The target is a large ribosomal subunit protein eL19 domain-containing protein from unclassified Candidatus Micrarchaeota.

Target sequence: MTVQTIKRLAAKVLKCGENRVRIVDLAKARDSLTTDDVRGLIKEGAIQLKPSVGQSRAKARFKAERRNAGRRRGEGSRKGTYYAKHTLKQRWMKKARSQRGLLHQLKPRLVEGAYAKLYKMVKGNNFKAKRQLVLYVEENKLLK

Starting nanobody, numbered sequentially along the chain: EVQLVESGGGLVQAGGSLRLSCVASGIGANLDFMAWYRQPPGNERDWVATISEKRPRYADSVKGRFTVSRDNAKNTLYLQMNSLEPEDTATYYCWDMLNIIWGQGTLVTVSS

Folding the sequences together gives this model.
Amino acid sequence: MTVQTIKRLAAKVLKCGENRVRIVDLAKARDSLTTDDVRGLIKEGAIQLKPSVGQSRAKARFKAERRNAGRRRGEGSRKGTYYAKHTLKQRWMKKARSQRGLLHQLKPRLVEGAYAKLYKMVKGNNFKAKRQLVLYVEENKLLK
Amino acid sequence: EVQLVESGGGLVQAGGSLRLSCVASGIGANLDFMAWYRQPPGNERDWVATISEKRPRYADSVKGRFTVSRDNAKNTLYLQMNSLEPEDTATYYCWDMLNIIWGQGTLVTVSS
């Protein structure tokens, strides 16, 4: 039985969140086959309930607002600038990482000084994609 | 993953010709940005030719003698080498510039 499954069963038995379950004896817990086995492990202390650190702040306000608001189903009202901004940041980061990775792999074949120049150009967002980076390298005779 | 396999190398007399082939295979394989390099015995790899979206380019030492081409239907890059000289003796490699993949090479020996 996996650790994730053991925690899920123990959380069900203890009526708490899975993140509040501590497995003290992992080897013994992995031998569990049934919910009754998990109950036995809880009774003997091999599985324990963690003390709540912020029960009132986590339980009262946060859970009720999220569950009852229905915003998880009606995603349209809050998606404007916030989601577009986060998507653009993610796209920009992926683009920069991809181009820097390619540039690093090209480095052994670049003429002297070309790596530093291209690195600045990638940082300055001068290339739309890897193809434009490779095209620039070829057109400017930067390969040795 | 992309794989490149060169072939067509061999022993040829000075003044002769050879055509090298480079077959690209695997997911993502294409011939959009390809190069030929060569490594003479005991030396580093040297640029020979590039073929991209634009006109092919050639190293000065091979210009007018070598022609790079591609057949996209067969995923094959070619290097036609004419008027071979002993200085052209090397292991020839194809290089995928976008995926940064090299072939294993094919040996060309030009005897005088």
């Amino acid at each position: 039985m996996t650790v994730q499954t053991i925690k899920r069963l123990a959380a069900k038995v203890l009526k708490c969140g899975e993140n509040r379950v501590r497995i003290v004896d992992l080897a013994k817990a992995r031998d569990s086959l049934t919910t009754d086995d998990v109950r036995g492990l809880i009774k003997e202390g091999a599985i324990q309930l963690k003390p709540s650190v912020g029960q009132s702040r986590a339980k009262a306000r946060f859970k009720a607002e999220r569950r009852n608001a229905g915003r998880r189903r009606g995603e349209g009202s809050r998606k404007g600038t916030y989601y577009a901004k986060h998507t653009l940041k993610q796209r920009w980061m992926k683009k920069a990482r991809s181009q820097r990775g390619l540039l690093h792999q090209l480095k052994p074949r670049l003429v002297e000084g070309a790596y530093a120049k291209l690195y600045k150009m990638v940082k300055g967002n001068n290339f739309k994609a890897k193809r434009q980076l490779v095209l620039y390298v070829e057109e400017n005779k930067l390969l040795k | 993953e992309v794989q490149l396999v060169e072939s067509g190398g061999g022993l040829v007399q000075a003044g002769g010709s050879l055509r090298l082939s480079c077959v690209a295979s695997g997911i993502g394989a294409n011939l959009d940005f390809m190069a030929w390099y060569r490594q003479p015995p005991g030396n580093e790899r040297d640029w020979v030719a590039t073929i991209s979206e634009k006109r092919p380019r050639y190293a000065d030492s091979v210009k007018g003698r070598f022609t790079v081409s591609r057949d996209n239907a067969k995923n094959t890059l070619y290097l036609q080498m004419n008027s071979l000289e002993p200085e052209d003796t090397a292991t020839y490699y194809c290089w995928d510039m976008l995926n940064i993949i090299w072939g294993q090479g094919t040996l060309v020996t030009v005897s005088s």

All structures and effects described here are computational predictions, judged at the binding interface rather than measured.

The first candidate changes T to I at position 50 (CDR2) and I to L at position 100 (CDR3). In the parent, the starting nanobody, T50 rests against target E138, and I100 against target L102, Q105 and L106. With these edits, the predicted hold on the target loosens. I50 additionally reaches target L143 and L100 keeps the same partners, while binder S52 gains a hydrogen bond to target E138 and binder M97 leaves it. These contacts do not explain the loss, and the parent is kept.

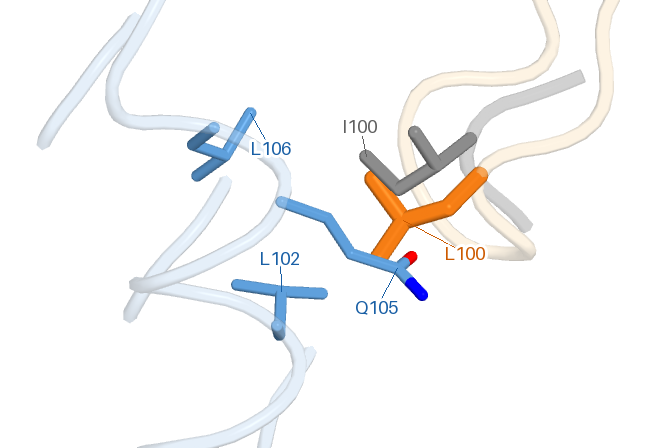
I to L at position 100 beside target L102, Q105 and L106, with the old side chain gray, the new one orange and target residues blue. These views use one predicted model apiece and draw its polar contacts as dashes; the discussion ignores those that don't recur across predictions.

The next candidate changes K to Y at position 54 (CDR2) and L to I at position 98 (CDR3). K54 touches target L135 and forms a salt bridge with target E139; L98 lies against target K130, R131 and V134. The predicted effect on binding is detrimental. Y54 keeps only L135, and I98 no longer reaches K130. Removing a positive charge beside the target's glutamates may contribute.

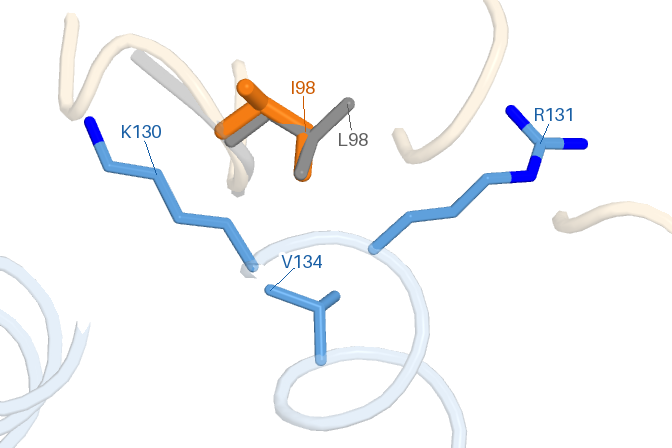
L to I at position 98, with target K130, R131 and V134.

Four edits come together: F to Y at position 33 (CDR1), E to I at 53 and R to H at 57 (CDR2), and M to T at 97 (CDR3). On the target, F33 covers R131, V134 and L135, E53 pairs with R131, R57 engages E138 and K141, and M97 touches V134, E138 and L143. The set is a large predicted loss for binding. No reliable placement emerges, possibly because it removes salt bridges while bringing hydroxyl groups to a nonpolar patch.

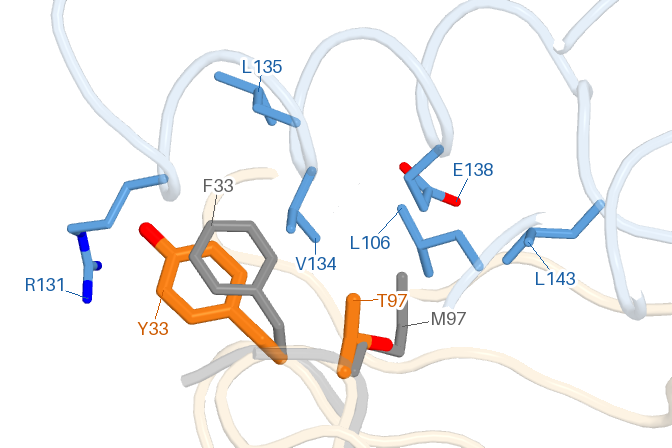
M to T at 97 and F to Y at 33, overlaid on the parent's pose near target R131, V134, L135 and L143.

Another candidate changes D to Q at position 32 (CDR1), T to W at 50, E to D at 53 and I to V at 100. D32 and E53 both form salt bridges with target R131, T50 meets target E138, and I100 spans target L102, Q105 and L106. The binding outlook is likely negative. Q32 and D53 only graze R131, W50 adds target L143, and V100 retains just Q105. Losing the charge pairing at R131 is a plausible cause, though no edit is isolated.

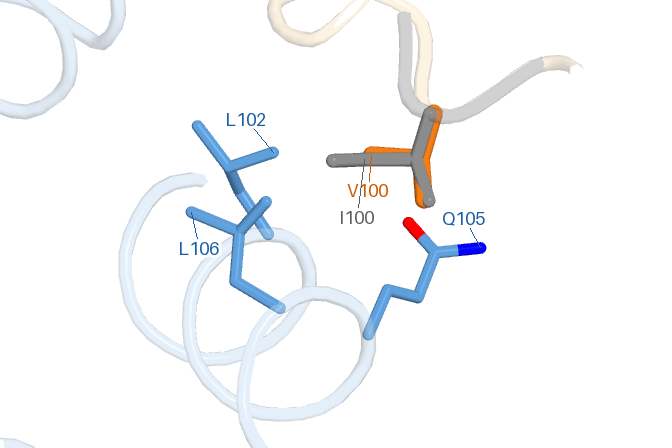
I to V at position 100 near target L102, Q105 and L106, with the parent overlaid on the new pose.

D to Y at position 32 is then paired with I to R at position 100, replacing a salt-bridge partner of target R131 and the side chain beside target L102 and L106. The predicted hold loosens sharply, and the complex cannot be modelled with confidence. Tyrosine cannot balance the charge of R131, and arginine probably suits the leucine surface poorly.

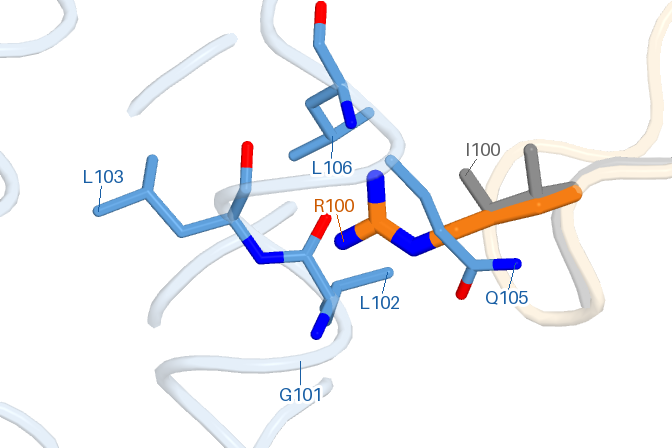
I to R at position 100, overlaid on the parent's pose near target L102, Q105 and L106.

The following candidate changes D to L at position 32, F to L at 33, R to K at 57 and I to K at 100. In the parent, D32 and F33 meet the target around R131, R57 pairs with target E138, and I100 touches target L102, Q105 and L106. The computed effect is strongly detrimental, leaving the binder's position uncertain. As in the preceding candidate, an acid is lost at 32 and a charge appears at 100, suggesting a shared cause.

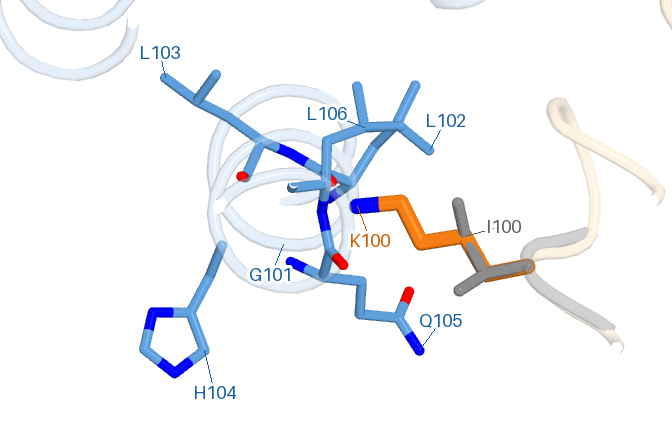
I to K at position 100, overlaid on the parent's pose near target L102, Q105 and L106.

F to M at position 33 comes with R to Q at position 57. F33 lies over target R131, V134 and L135, while R57 touches target K141 and holds target E138 through a salt bridge and a backbone hydrogen bond. The pair is a predicted loss for binding. M33 keeps the same partners, and Q57 keeps the hydrogen bond but gives up the salt bridge and K141. Framework residues Y37 and R45 also lose hydrogen bonds to target K144 and R109, respectively, so the cost may lie away from the edits.

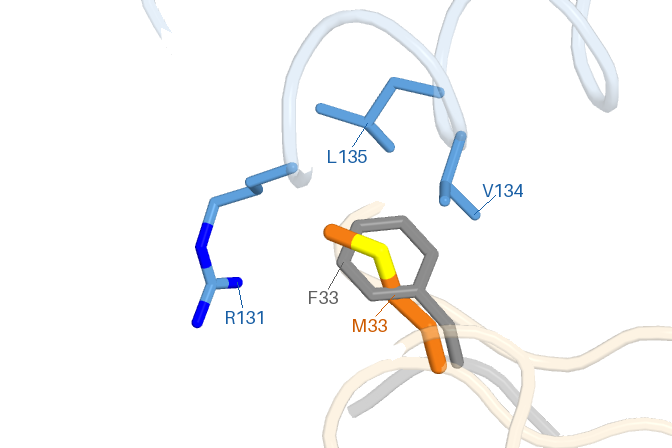
F to M at position 33, with target R131, V134 and L135.

The next set is F to M at position 33, E to M at 53, R to W at 57 and I to S at 100. F33 and E53 contact target R131, R57 contacts target E138 and K141, and I100 contacts target L102, Q105 and L106. The binding outlook is likely very negative, with no dependable model of the complex. Nonpolar groups facing charged residues, and a small polar group facing leucines, may together mismatch the surface.

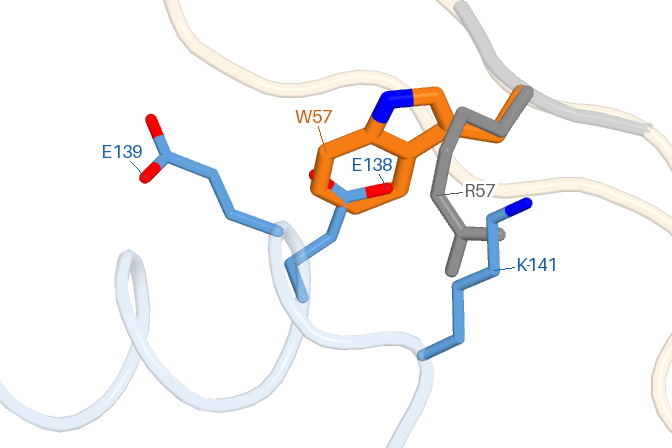
R to W at position 57, overlaid on the parent's pose near target E138, E139 and K141.

F to L at position 33 is combined with K to R at position 54. F33 touches target R131, V134 and L135, and K54 touches target L135 and pairs with target E139. The predicted hold is essentially unchanged. L33 keeps V134 and L135, and R54 preserves the salt bridge while leaving L135. The aromatic ring therefore seems dispensable, but the starting nanobody remains the parent.

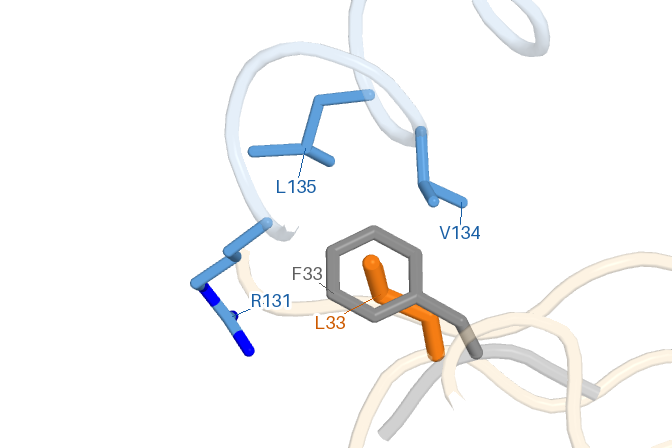
F to L at position 33, with target R131, V134 and L135.

The next candidate changes R to N at position 57 and I to V at position 100. R57 engages target E138 and K141, and I100 rests on target L102, Q105 and L106. The predicted effect on binding is favorable, and this candidate becomes the parent. N57 and binder S52 both hydrogen-bond to E138, framework W47 gains target L143, and V100 touches only Q105. Shorter side chains may let the binder seat differently. However, V100 and the S52 bond also occur in weaker candidates, so neither guarantees a gain.

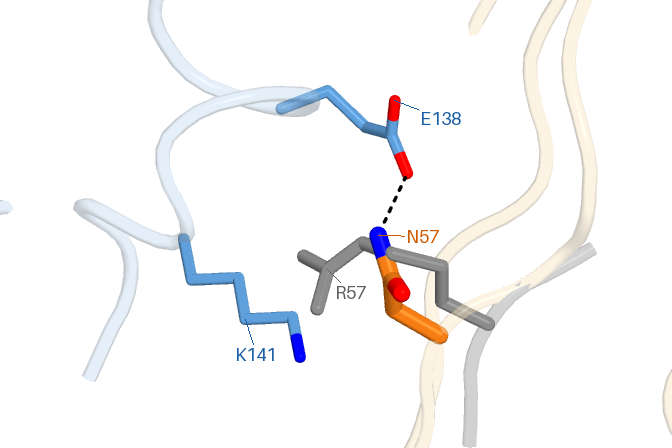
R to N at position 57, with target E138 and K141.

On this parent, F to D at position 33 accompanies L to D at position 98. F33 covers target R131, V134 and L135, and L98 touches target K130 and R131. The pair is a large predicted loss for binding, and no trustworthy pose results. Despite the basic residues nearby, carboxylates are probably costly to bury next to V134 and L135.

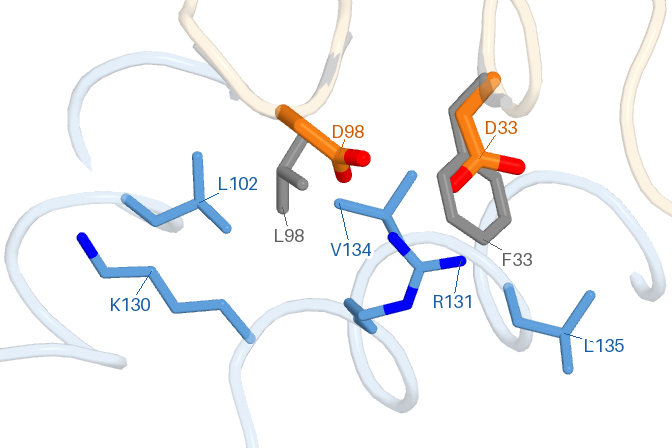
F to D at 33 and L to D at 98, overlaid on the parent's pose near target K130, R131, V134 and L135.

Two CDR2 edits follow, K to N at position 54 and N to D at position 57. K54 leans on target E139, and N57 hydrogen-bonds to target E138. The binding outlook is likely very negative. N54 has no stable partner, and although D57 forms a salt bridge with target K141, it sits close to the like charge of E138, which loses its hydrogen bond from binder S52. Making this loop more negative probably repels the target's glutamates.

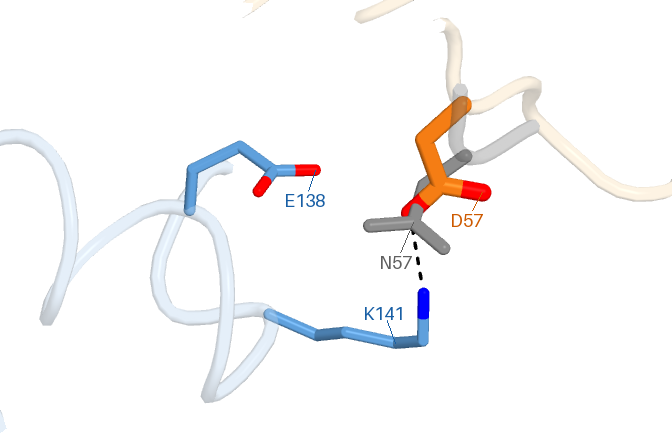
N to D at position 57, with target E138 and K141.

The next candidate changes F to I at position 33 and M to I at position 97. F33 contacts target R131, V134 and L135, and M97 contacts target V134 and L143. The predicted hold tightens, and both edits are carried forward. The pose shifts, leaving I33 on V134 and L135 and I97 on V134; binder N57 gains target K141, while binder S52 leaves target E138. Compact branched side chains may fit this nonpolar part of the helix better, though the two edits cannot be separated.

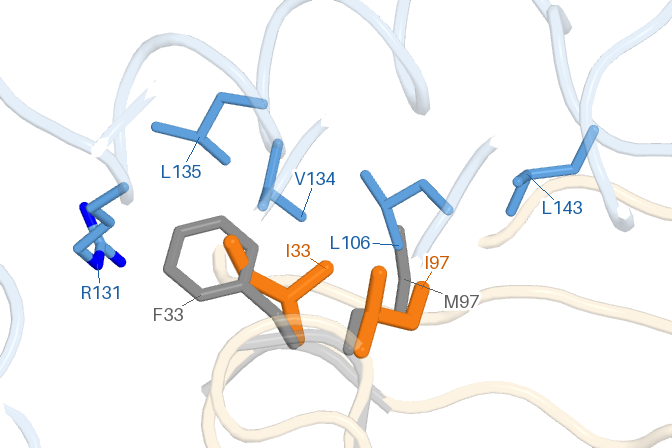
M to I at 97 and F to I at 33 near target V134, L135 and L143, with the parent overlaid on the new pose.

A further candidate changes E to D at position 53 and P to K at 56 (CDR2), with L to V at 98 and N to K at 99 (CDR3). E53 pairs with target R131 and L98 touches target K130, whereas P56 and N99 make no lasting contact. The computed effect is favorable, and all four edits enter the parent. The pose shifts again: D53 keeps the salt bridge, V98 meets target V134, and neither lysine finds a steady partner. Target E138 loses a hydrogen bond from binder N57 but gains one from binder S52 and a salt bridge with binder R55. This rearrangement may underlie the gain.

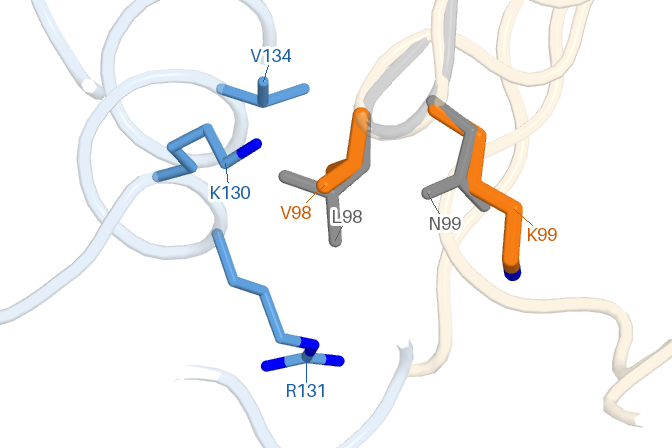
L to V at 98 and N to K at 99 near target K130, R131 and V134, with the parent overlaid on the new pose.

G to N at position 28 (CDR1) is paired with S to V at position 52 (CDR2). G28 has no regular target contact, and S52 hydrogen-bonds to target E138. The pair is a large predicted loss for binding. N28 remains unengaged, and V52 touches E138 without a hydroxyl to offer, although binder N57 bonds to it again. Binder D32 also loses its salt bridge to target R131, and binder I33 leaves target V134. Either the nonpolar group beside E138 or a disturbed CDR1 could be responsible.

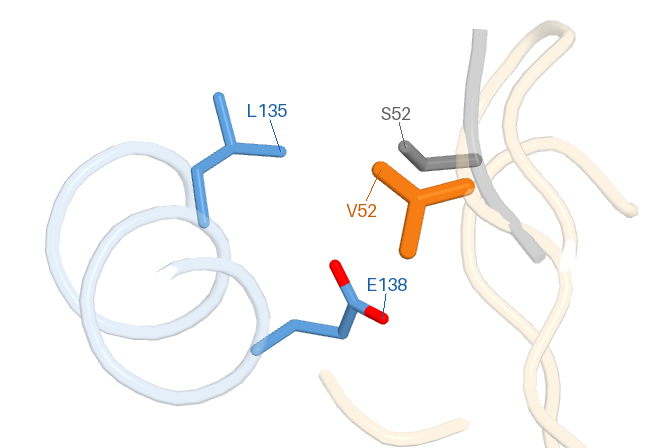
S to V at position 52, with target L135 and E138.

Another candidate changes I to V at position 33 and I to K at position 51 (CDR2). I33 rests on target V134 and L135, and I51 only brushes target E138. The binding outlook is likely negative. V33 keeps both partners and K51 makes no steady contact, while binder R55 gains a salt bridge to target E139 and binder D32 sits less closely against target R131. The contacts offer no clear explanation.

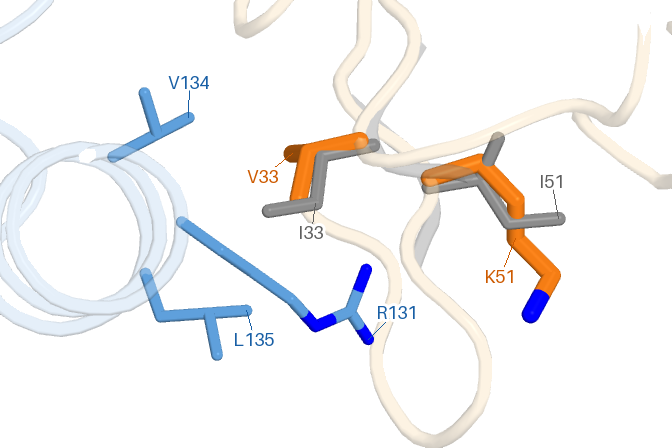
I to V at 33 and I to K at 51, with target R131, V134 and L135.

D to N at position 32 comes with I to Q at position 97. D32 forms a salt bridge with target R131, and I97 lies against target V134. The predicted hold loosens sharply, and the binder has no well-defined placement. The amides probably suit neither site, since one removes a complementary charge and the other brings polarity to a nonpolar contact.

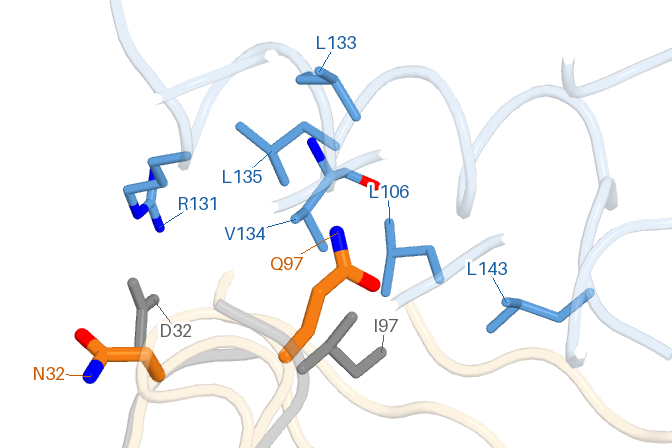
I to Q at 97 and D to N at 32, overlaid on the parent's pose near target R131, V134 and L135.

The best design overall carries I33, D53, K56, N57, I97, V98, K99 and V100. Its interface is modelled with confidence, and it is predicted to bind far better than the starting nanobody.

Final sequence: EVQLVESGGGLVQAGGSLRLSCVASGIGANLDIMAWYRQPPGNERDWVATISDKRKNYADSVKGRFTVSRDNAKNTLYLQMNSLEPEDTATYYCWDIVKVIWGQGTLVTVSS

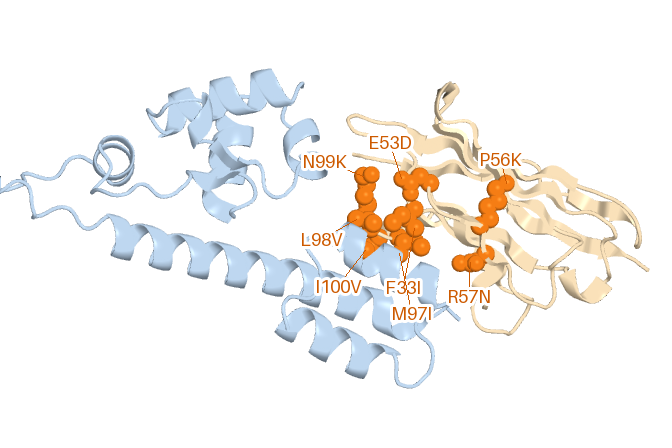
The final complex, with the target pale blue, the binder pale orange and side chains that differ from the start as orange spheres.

The predictions favor a binder with a compact nonpolar center and matched charges on either side. Target V134 and L135 take branched aliphatic side chains, here binder I33, I97 and V98, and binder V100 suffices beside target Q105. Target R131 is best met by acids at binder positions 32 and 53. Target E138 favors hydrogen-bond donors and a positive charge, supplied by binder S52, N57 and R55. The aromatic binder residues Y37, W47, W95 and W102 complete the interface over target L106, R109, L143 and K144.

The predictions disfavor removing the acid at binder position 32, placing polar or charged groups at 33, 97, 98 or 100, replacing the hydroxyl at 52, and making CDR2 more negative where it faces target E138 and E139. Because every candidate combines edits, these preferences are inferred from patterns rather than shown for single residues.